A tyrosine on a helix of PqqD, the peptide chaperone of pyrroloquinoline quinone biosynthesis, marked a site where hydrophobic side chains mingled with acidic ones. The binder was an antibody Fv. All structures and changes in binding described here came from computation, not experiment.

Target sequence: MTPLSASDILVRPTWARLKHCEIRGQWVLLVPEQVLYPCPTTVEVLERLAAPTRYGAVIDALADEYDAPVDVIEADLSPLVMGLVEQGYVRRVDA

Starting design: VH: QVQLVQSGAEVKKPGASVKVSCKAFGYTFTHSYIHWVRQAPGQGLEWVGWIIPADGDTNYAQKFQGRVTMTRDTSISTAYMELSRLRSDDTAVYYCARAGMFVRKFDIWGQGTMVTVSS VL: DIQMTQSPSSVSASVGDRVTIACRASESVGYFLNWYQQRPGKAPQLLIYAGKYLESGVPSRFSGSGSGTDFTLTINSLQPEDFATYYCQQMFSPRSTFGGGTKLEIK

The predicted pose of the binder on its target:
Amino acid sequence: MTPLSASDILVRPTWARLKHCEIRGQWVLLVPEQVLYPCPTTVEVLERLAAPTRYGAVIDALADEYDAPVDVIEADLSPLVMGLVEQGYVRRVDA
Amino acid sequence: QVQLVQSGAEVKKPGASVKVSCKAFGYTFTHSYIHWVRQAPGQGLEWVGWIIPADGDTNYAQKFQGRVTMTRDTSISTAYMELSRLRSDDTAVYYCARAGMFVRKFDIWGQGTMVTVSS
Amino acid sequence: DIQMTQSPSSVSASVGDRVTIACRASESVGYFLNWYQQRPGKAPQLLIYAGKYLESGVPSRFSGSGSGTDFTLTINSLQPEDFATYYCQQMFSPRSTFGGGTKLEIK
């Protein structure tokens, strides 16, 4: 259970496919043997991790978008991202 | 320019239902939460629940479970709160408020809708 | 649900005074605590979010502090427009709750 660091490189694995379902008007995360329905906040995170991305860069981008302090963004974001790492839908790439 | 505009005051009898609307302007309606908060005359703020306009998911305060229904129509950027089986202690001003997906705060409030329940 | 207790329930003060209002949560809410001002007949307005950050346009005489269960709103050098009711709110839980409010009256 290693805490996230701003220098961590994160990615959504290629087998976890994020797709907008035009029929339902909802985002889906297609994983082996399941279809998941991530909340809009999770979708926003998963979209930013389609390619290997530094965690600090995700924080900075959201802070800029929401015109908010980085520590406020990190407080919202860290439990969400750690949950995705624990479930295997986001992974740390070797530093 | 960002604002929430609510429907007008309602007078209802006990046992009836009321449906209050909240129309969003100046921002992307599906990129936020809409919360509902009520305030009885001379009383404090009481959280009723939220809806996520993007997918219609909801969460209600325990005391309103089974009596409140929150919906939305994304084509007109409007959220609704319906409260059924009204009683006199449901008399209150009902507010909608916006909260972002990140940064947990109610930064924009509707003007409020007075709902009066009397016999 | 997380219970929010505000104290005092009312306070009388004069223009120029310093006032502090306390808010206590029944369990830790981390930093997810907001403060609102409500003038009579008006919708609430956000003052402070995440325990200590001023919302845009809020005068610097307002400040917030605390974390976990104990939070304080401080108003330095009260102005006539500050006589209103103040509410704390936790947004740690998916089910938000408000404090009972503190009415600030002119002495």

Binder residues carry HC (heavy chain) or LC (light chain), and target residues have no prefix. Numbering is sequential along each chain.

At the start, HC F102 in CDR-H3 sat among T41, L62, L77 and that tyrosine, Y66, while HC R104 paired with D76. CDR-H2 reached Q26 and P40, and the LC covered P69, D71 and V72.

## Variant 1: HC F102L, LC F32L

With leucine replacing both HC F102 and LC F32, predicted affinity fell. The HC ring had occupied the hydrophobic patch around L62, whereas the LC ring, in CDR-L1, only grazed A75 and D76. No reliable pose emerged, so lost aromatic packing was only a plausible cause.

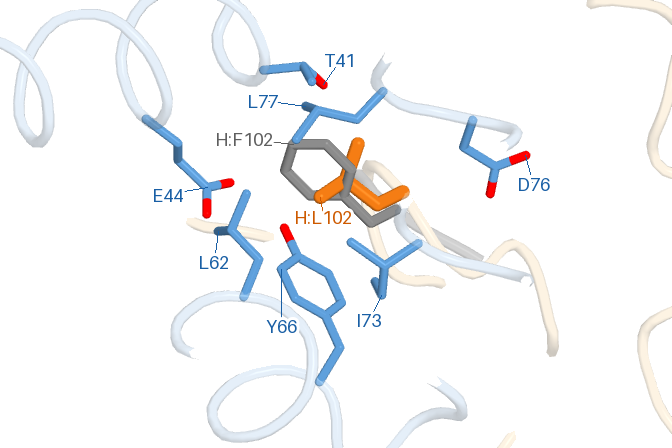
HC F102L among target T41, L62, Y66 and L77, with the old side chain gray, the new one orange and target residues blue. Here and below, any dashes link polar atoms that lie close in one sampled model; a bond that most other predictions lack is treated as absent in the text.

## Variant 2: HC V103L, LC Y53K

Combining HC V103L with LC Y53K in CDR-L2 made the modelled interaction weaker. The valine had touched V72 and hydrogen-bonded to D76 through its backbone. The tyrosine had lain across P69, D71 and V72, hydrogen-bonding to D71. The variant could not be placed with confidence, leaving each substitution's share unclear.

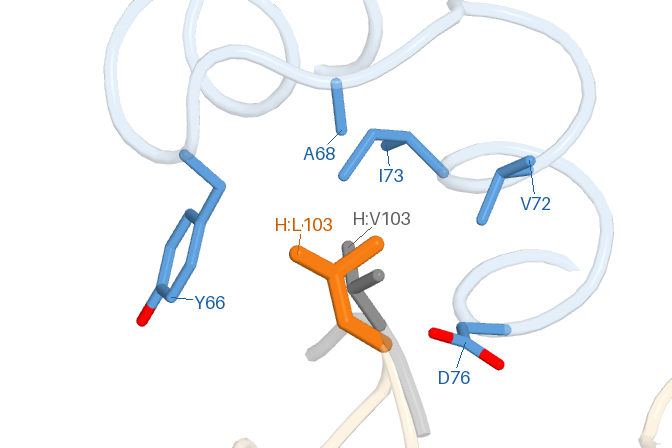
HC V103L, laid onto the earlier pose, near target V72 and D76.

## Variant 3: HC R104K

HC R104K alone decreased predicted affinity. Arginine had formed a salt bridge with D76, and lysine gave no dependable pose. Since the charge was unchanged, arginine's reach or its forked hydrogen-bonding group probably mattered.

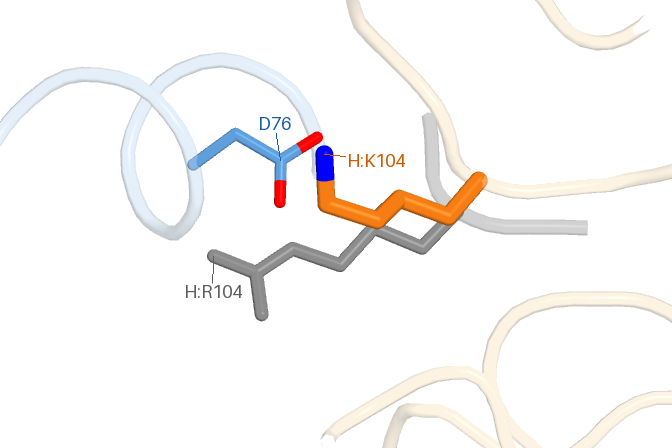
HC R104K beside target D76.

## Variant 4: HC G100R, HC M101Y

When CDR-H3 took HC G100R and HC M101Y, predicted affinity rose sharply. Glycine had made no lasting contact, but arginine lay against Y66. Tyrosine kept methionine's contact with P40, although HC A54 lost its own. Larger side chains may have covered this surface better, but neither could be credited alone. This became the working design.

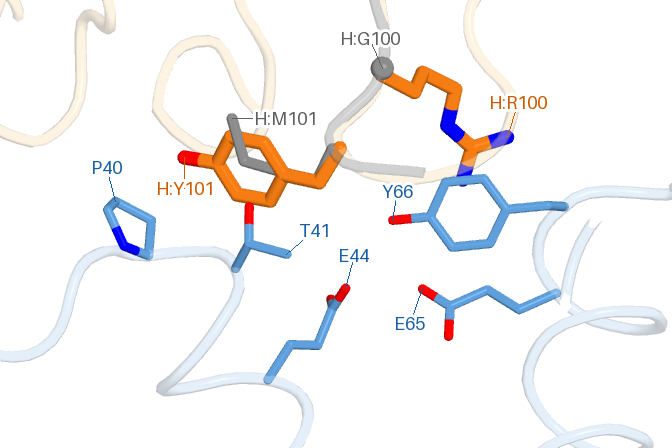
HC G100R and HC M101Y near target P40, E65 and Y66.

## Variant 5: HC F102V, LC A50W

The pairing of HC F102V and LC A50W gave a weaker modelled interaction than the working design. Valine kept E44 and Y66 but no longer reached T41, L62 or L77. Tryptophan added A75 to alanine's V72 contact, and HC Y101 gained a backbone hydrogen bond to T41. These gains apparently could not offset an underfilled hydrophobic patch.

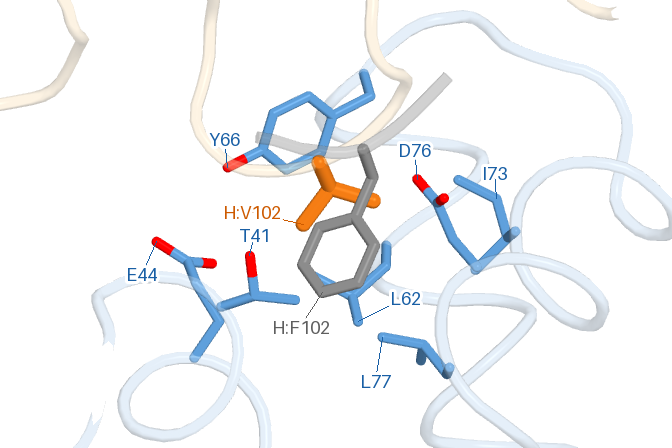
HC F102V facing target T41, E44, L62, Y66 and L77.

## Variant 6: HC F102I, HC V103L

After the neighbouring substitutions HC F102I and HC V103L, predicted affinity fell steeply. Phenylalanine had spanned the patch from T41 to L77, while valine had met Y66, A68 and V72. The replacements were still hydrophobic, suggesting that shape mattered, but there was no trustworthy pose to check.

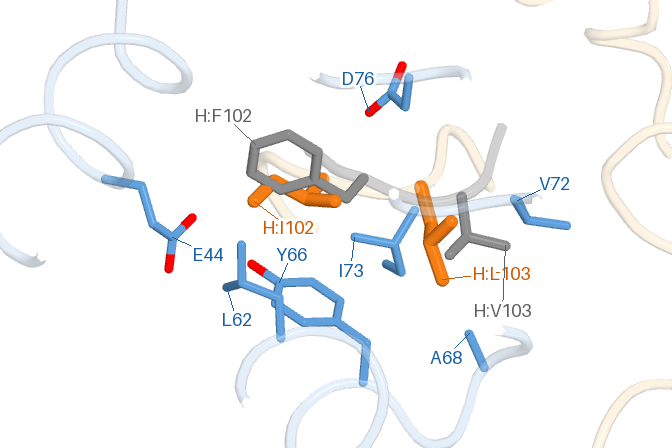
HC F102I and HC V103L near target L62, Y66, A68 and V72.

## Variant 7: HC R100E, HC Y101W

HC R100E with HC Y101W decreased predicted affinity. Glutamate still touched Y66, and tryptophan spread from P40 onto T41 and Y66. However, HC V103 and LC A50 left V72, and the backbone hydrogen bond to D76 disappeared. An acid near E65 may have been repelled, or the larger ring may have shifted the loop.

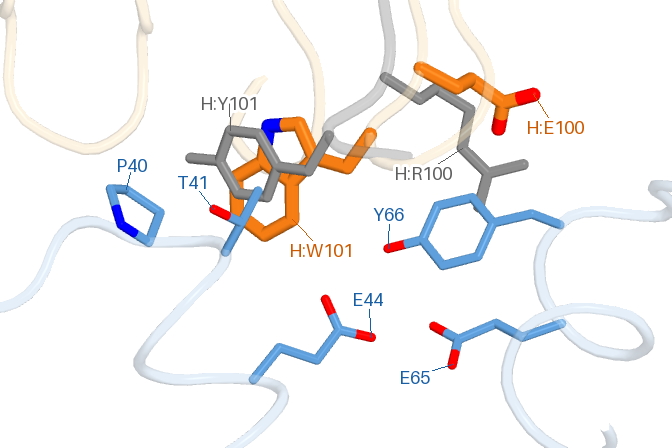
HC R100E and HC Y101W near target P40, T41, E65 and Y66.

## Variant 8: HC H31K

With HC H31K in CDR-H1, the modelled interaction got stronger. Histidine had lacked a stable partner, whereas lysine formed salt bridges with E44 and E65, its length and charge evidently suiting this acidic edge. HC R100 gained a hydrogen bond to the E65 backbone, and HC A54 and HC D55 met P40. Although HC V103 let go of V72 and D76, and LC A50 of V72, the substitution was carried forward.

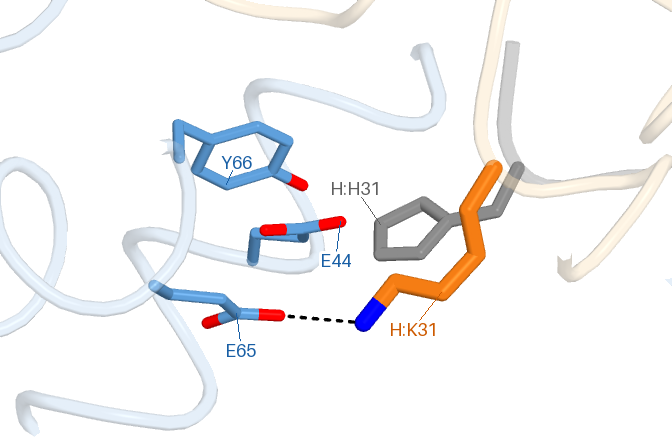
HC H31K beside target E44, E65 and Y66.

## Variant 9: LC Y49W

The framework substitution LC Y49W made predicted affinity fall. Tyrosine had rested on P69. Tryptophan also reached A68 and V72, but HC V103 lost A68, so the bulkier ring may have competed with CDR-H3 for the same surface.

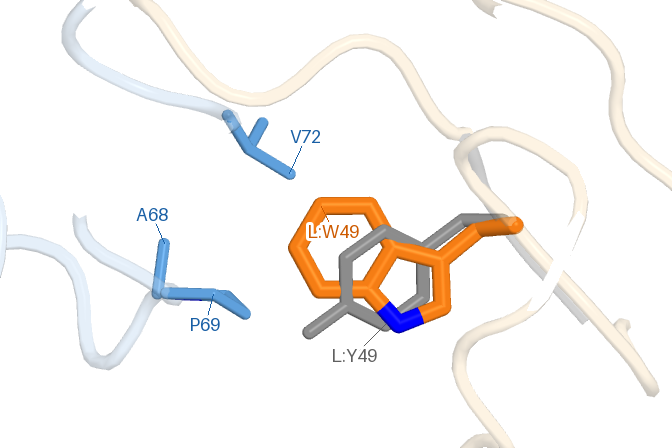
LC Y49W over target A68, P69 and V72.

## Variant 10: HC R100Q, HC Y101G

Together, HC R100Q and HC Y101G left the modelled interaction much weaker. Glutamine stayed on Y66 without arginine's hydrogen bond to E65. Glycine merely brushed T41, where tyrosine had covered P40, T41 and Y66. HC K31 also lost E44, though HC V103 regained V72 and D76. Removing the ring was a likely cause, but it was not tested alone.

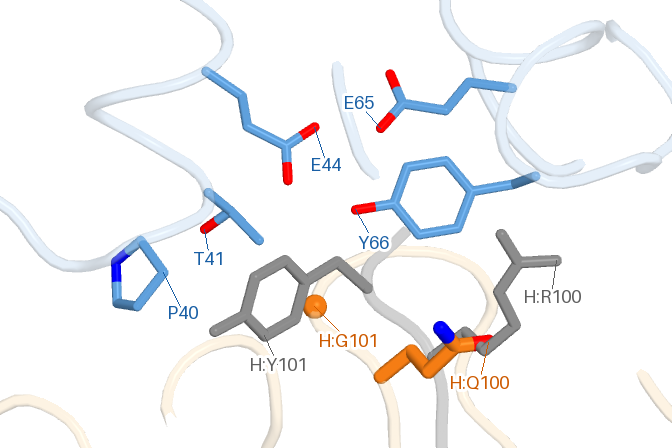
HC R100Q and HC Y101G near target P40, T41, E65 and Y66.

## Variant 11: HC D55I, LC Y31I

Introducing HC D55I in CDR-H2 and LC Y31I in CDR-L1 increased predicted affinity. The HC isoleucine touched Q26 as well as P40, aspartate's only partner. The LC isoleucine settled on V72 and A75, where tyrosine had found no steady hold. LC A50 regained V72, while HC K31 lost E65 and HC A54 lost P40. Nonpolar packing at either margin could have explained the gain, and both substitutions entered the working design.

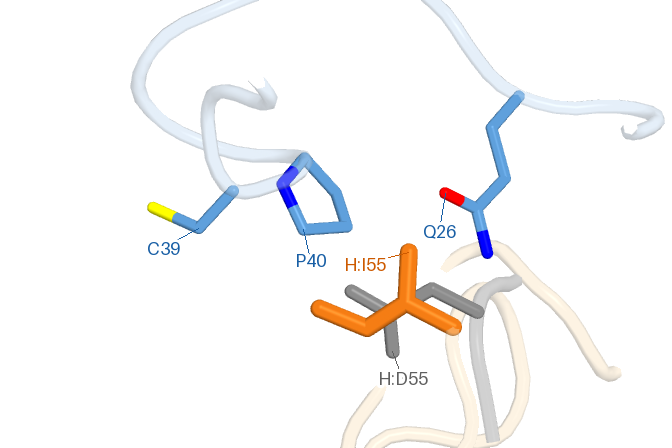
HC D55I beside target Q26, C39 and P40.

## Variant 12: HC A54S, HC R104N

HC A54S plus HC R104N brought a large decrease in predicted affinity. The CDR-H2 alanine had only skimmed P40, but arginine had held the D76 salt bridge, which neutral asparagine could not form. The pose was uncertain, though variant 3 also pointed to arginine as the costlier loss.

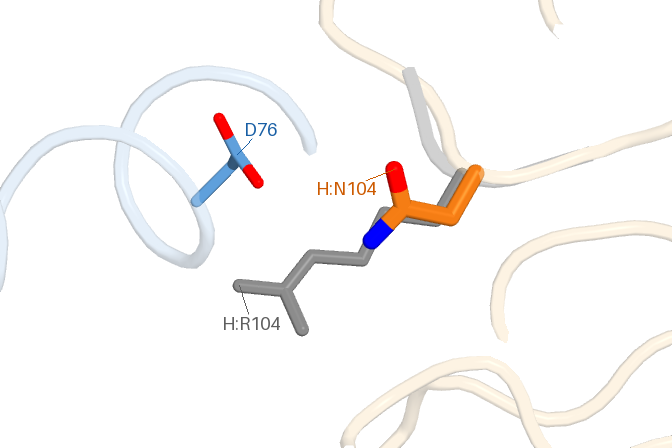
HC R104N, laid onto the earlier pose, beside target D76.

## Variant 13: HC R100L

On its own, HC R100L left predicted affinity about the same. Leucine kept the Y66 contact but gave up hydrogen bonds to the backbones of E65 and Y66, and HC F102 lost V45. Neither those bonds nor the positive charge seemed essential. The working design retained arginine.

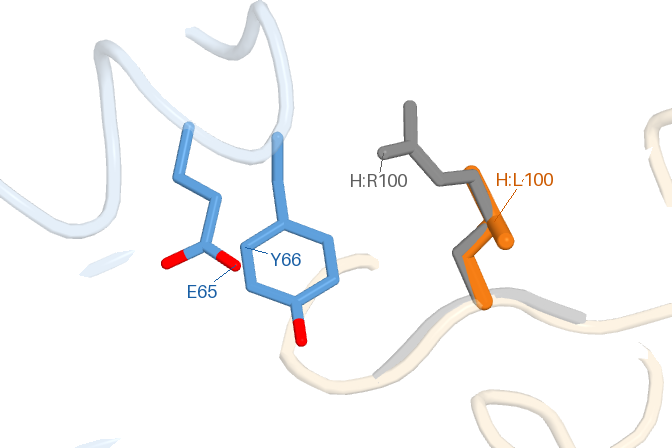
HC R100L against target E65 and Y66.

## Variant 14: HC F102L, LC F32K

When HC F102L was paired with LC F32K, the modelled interaction got far weaker. Leucine traded E44 and V45 for I73 and D76. Lysine kept the LC ring's contacts with A75 and D76, adding a hydrogen bond to the A75 backbone and a salt bridge to D76. Across the site, HC K31 lost E44, HC I55 lost P40 and HC Y101 lost T41. The binder may have leaned toward D76 at the expense of the other side.

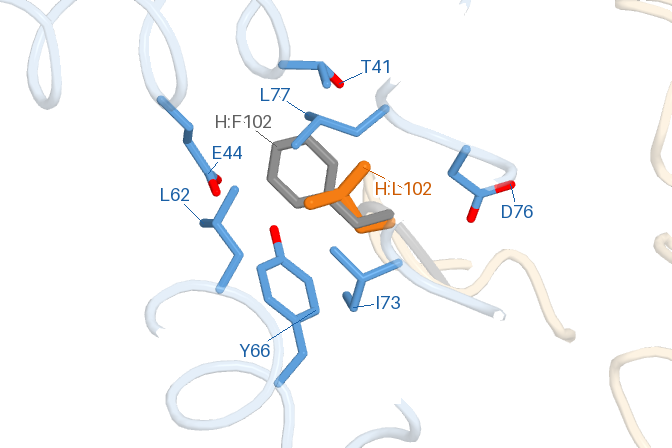
HC F102L among target E44, L62, Y66, I73 and D76.

## Variant 15: LC Y49F, LC Y53F

Removing hydroxyls through LC Y49F and LC Y53F made little difference to the modelled interaction. Both rings stayed on P69, and LC F53 kept V72 but lost D71, hydrogen bond included. LC A50 also left V72. The rings appeared to matter more than their hydroxyls, and the working design kept its tyrosines.

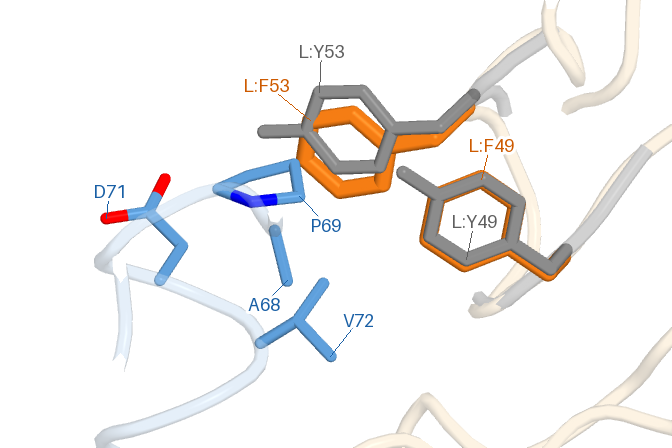
LC Y49F and LC Y53F near target P69, D71 and V72.

## Variant 16: HC R100Q, HC V103I

With HC R100Q and HC V103I, predicted affinity held roughly steady. Glutamine lost arginine's hydrogen bonds and scarcely reached Y66, while isoleucine added Y66 to valine's A68 contact. The substitutions may have been individually neutral or may have offset each other, and neither was kept. Tolerance of glutamine here further implicated HC Y101G in variant 10.

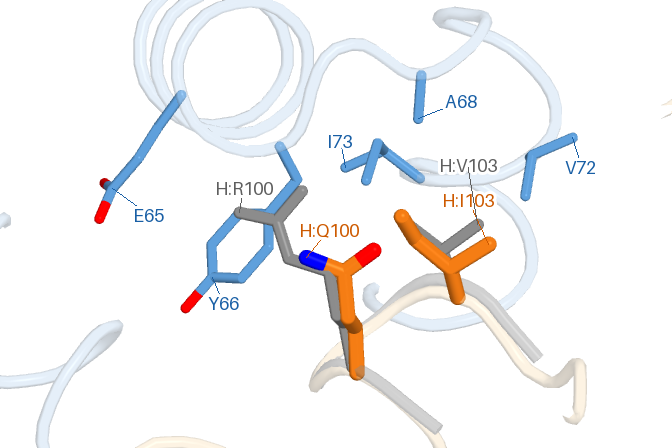
HC R100Q and HC V103I near target E65, Y66 and A68.

## The final design

The best design overall was variant 11, with predicted affinity far above the start and a confidently modelled interface. It carried HC H31K, HC D55I, HC G100R, HC M101Y and LC Y31I.

Final sequence: VH: QVQLVQSGAEVKKPGASVKVSCKAFGYTFTKSYIHWVRQAPGQGLEWVGWIIPAIGDTNYAQKFQGRVTMTRDTSISTAYMELSRLRSDDTAVYYCARARYFVRKFDIWGQGTMVTVSS VL: DIQMTQSPSSVSASVGDRVTIACRASESVGIFLNWYQQRPGKAPQLLIYAGKYLESGVPSRFSGSGSGTDFTLTINSLQPEDFATYYCQQMFSPRSTFGGGTKLEIK

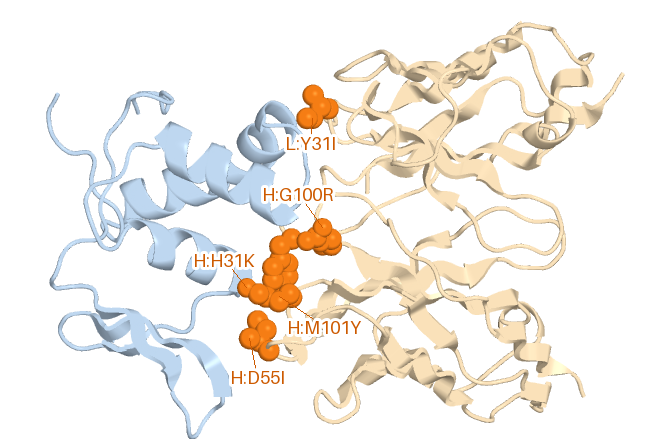
The whole final complex, with the target pale blue, the binder pale orange and side chains that differ from the start as orange spheres.

## What the predictions favored

The predictions favored a CDR-H3 core with phenylalanine at HC 102 against L62, Y66 and L77, arginine at HC 104 on D76, and tyrosine at HC 101 across P40, T41 and Y66. Around it, they favored lysine at HC 31 for E44 and, tested only as a pair, isoleucines at HC 55 and LC 31. HC 100 accepted arginine or leucine against Y66, and LC 49 and LC 53 accepted tyrosine or phenylalanine.

The models argued against replacing HC R104 or enlarging LC 49 to tryptophan. On the evidence of paired substitutions, they also disfavored aliphatic residues at HC 102, glycine at HC 101, leucine at HC 103 and an acid at HC 100. Extra contacts at the margins did not rescue predicted affinity when the central phenylalanine was gone.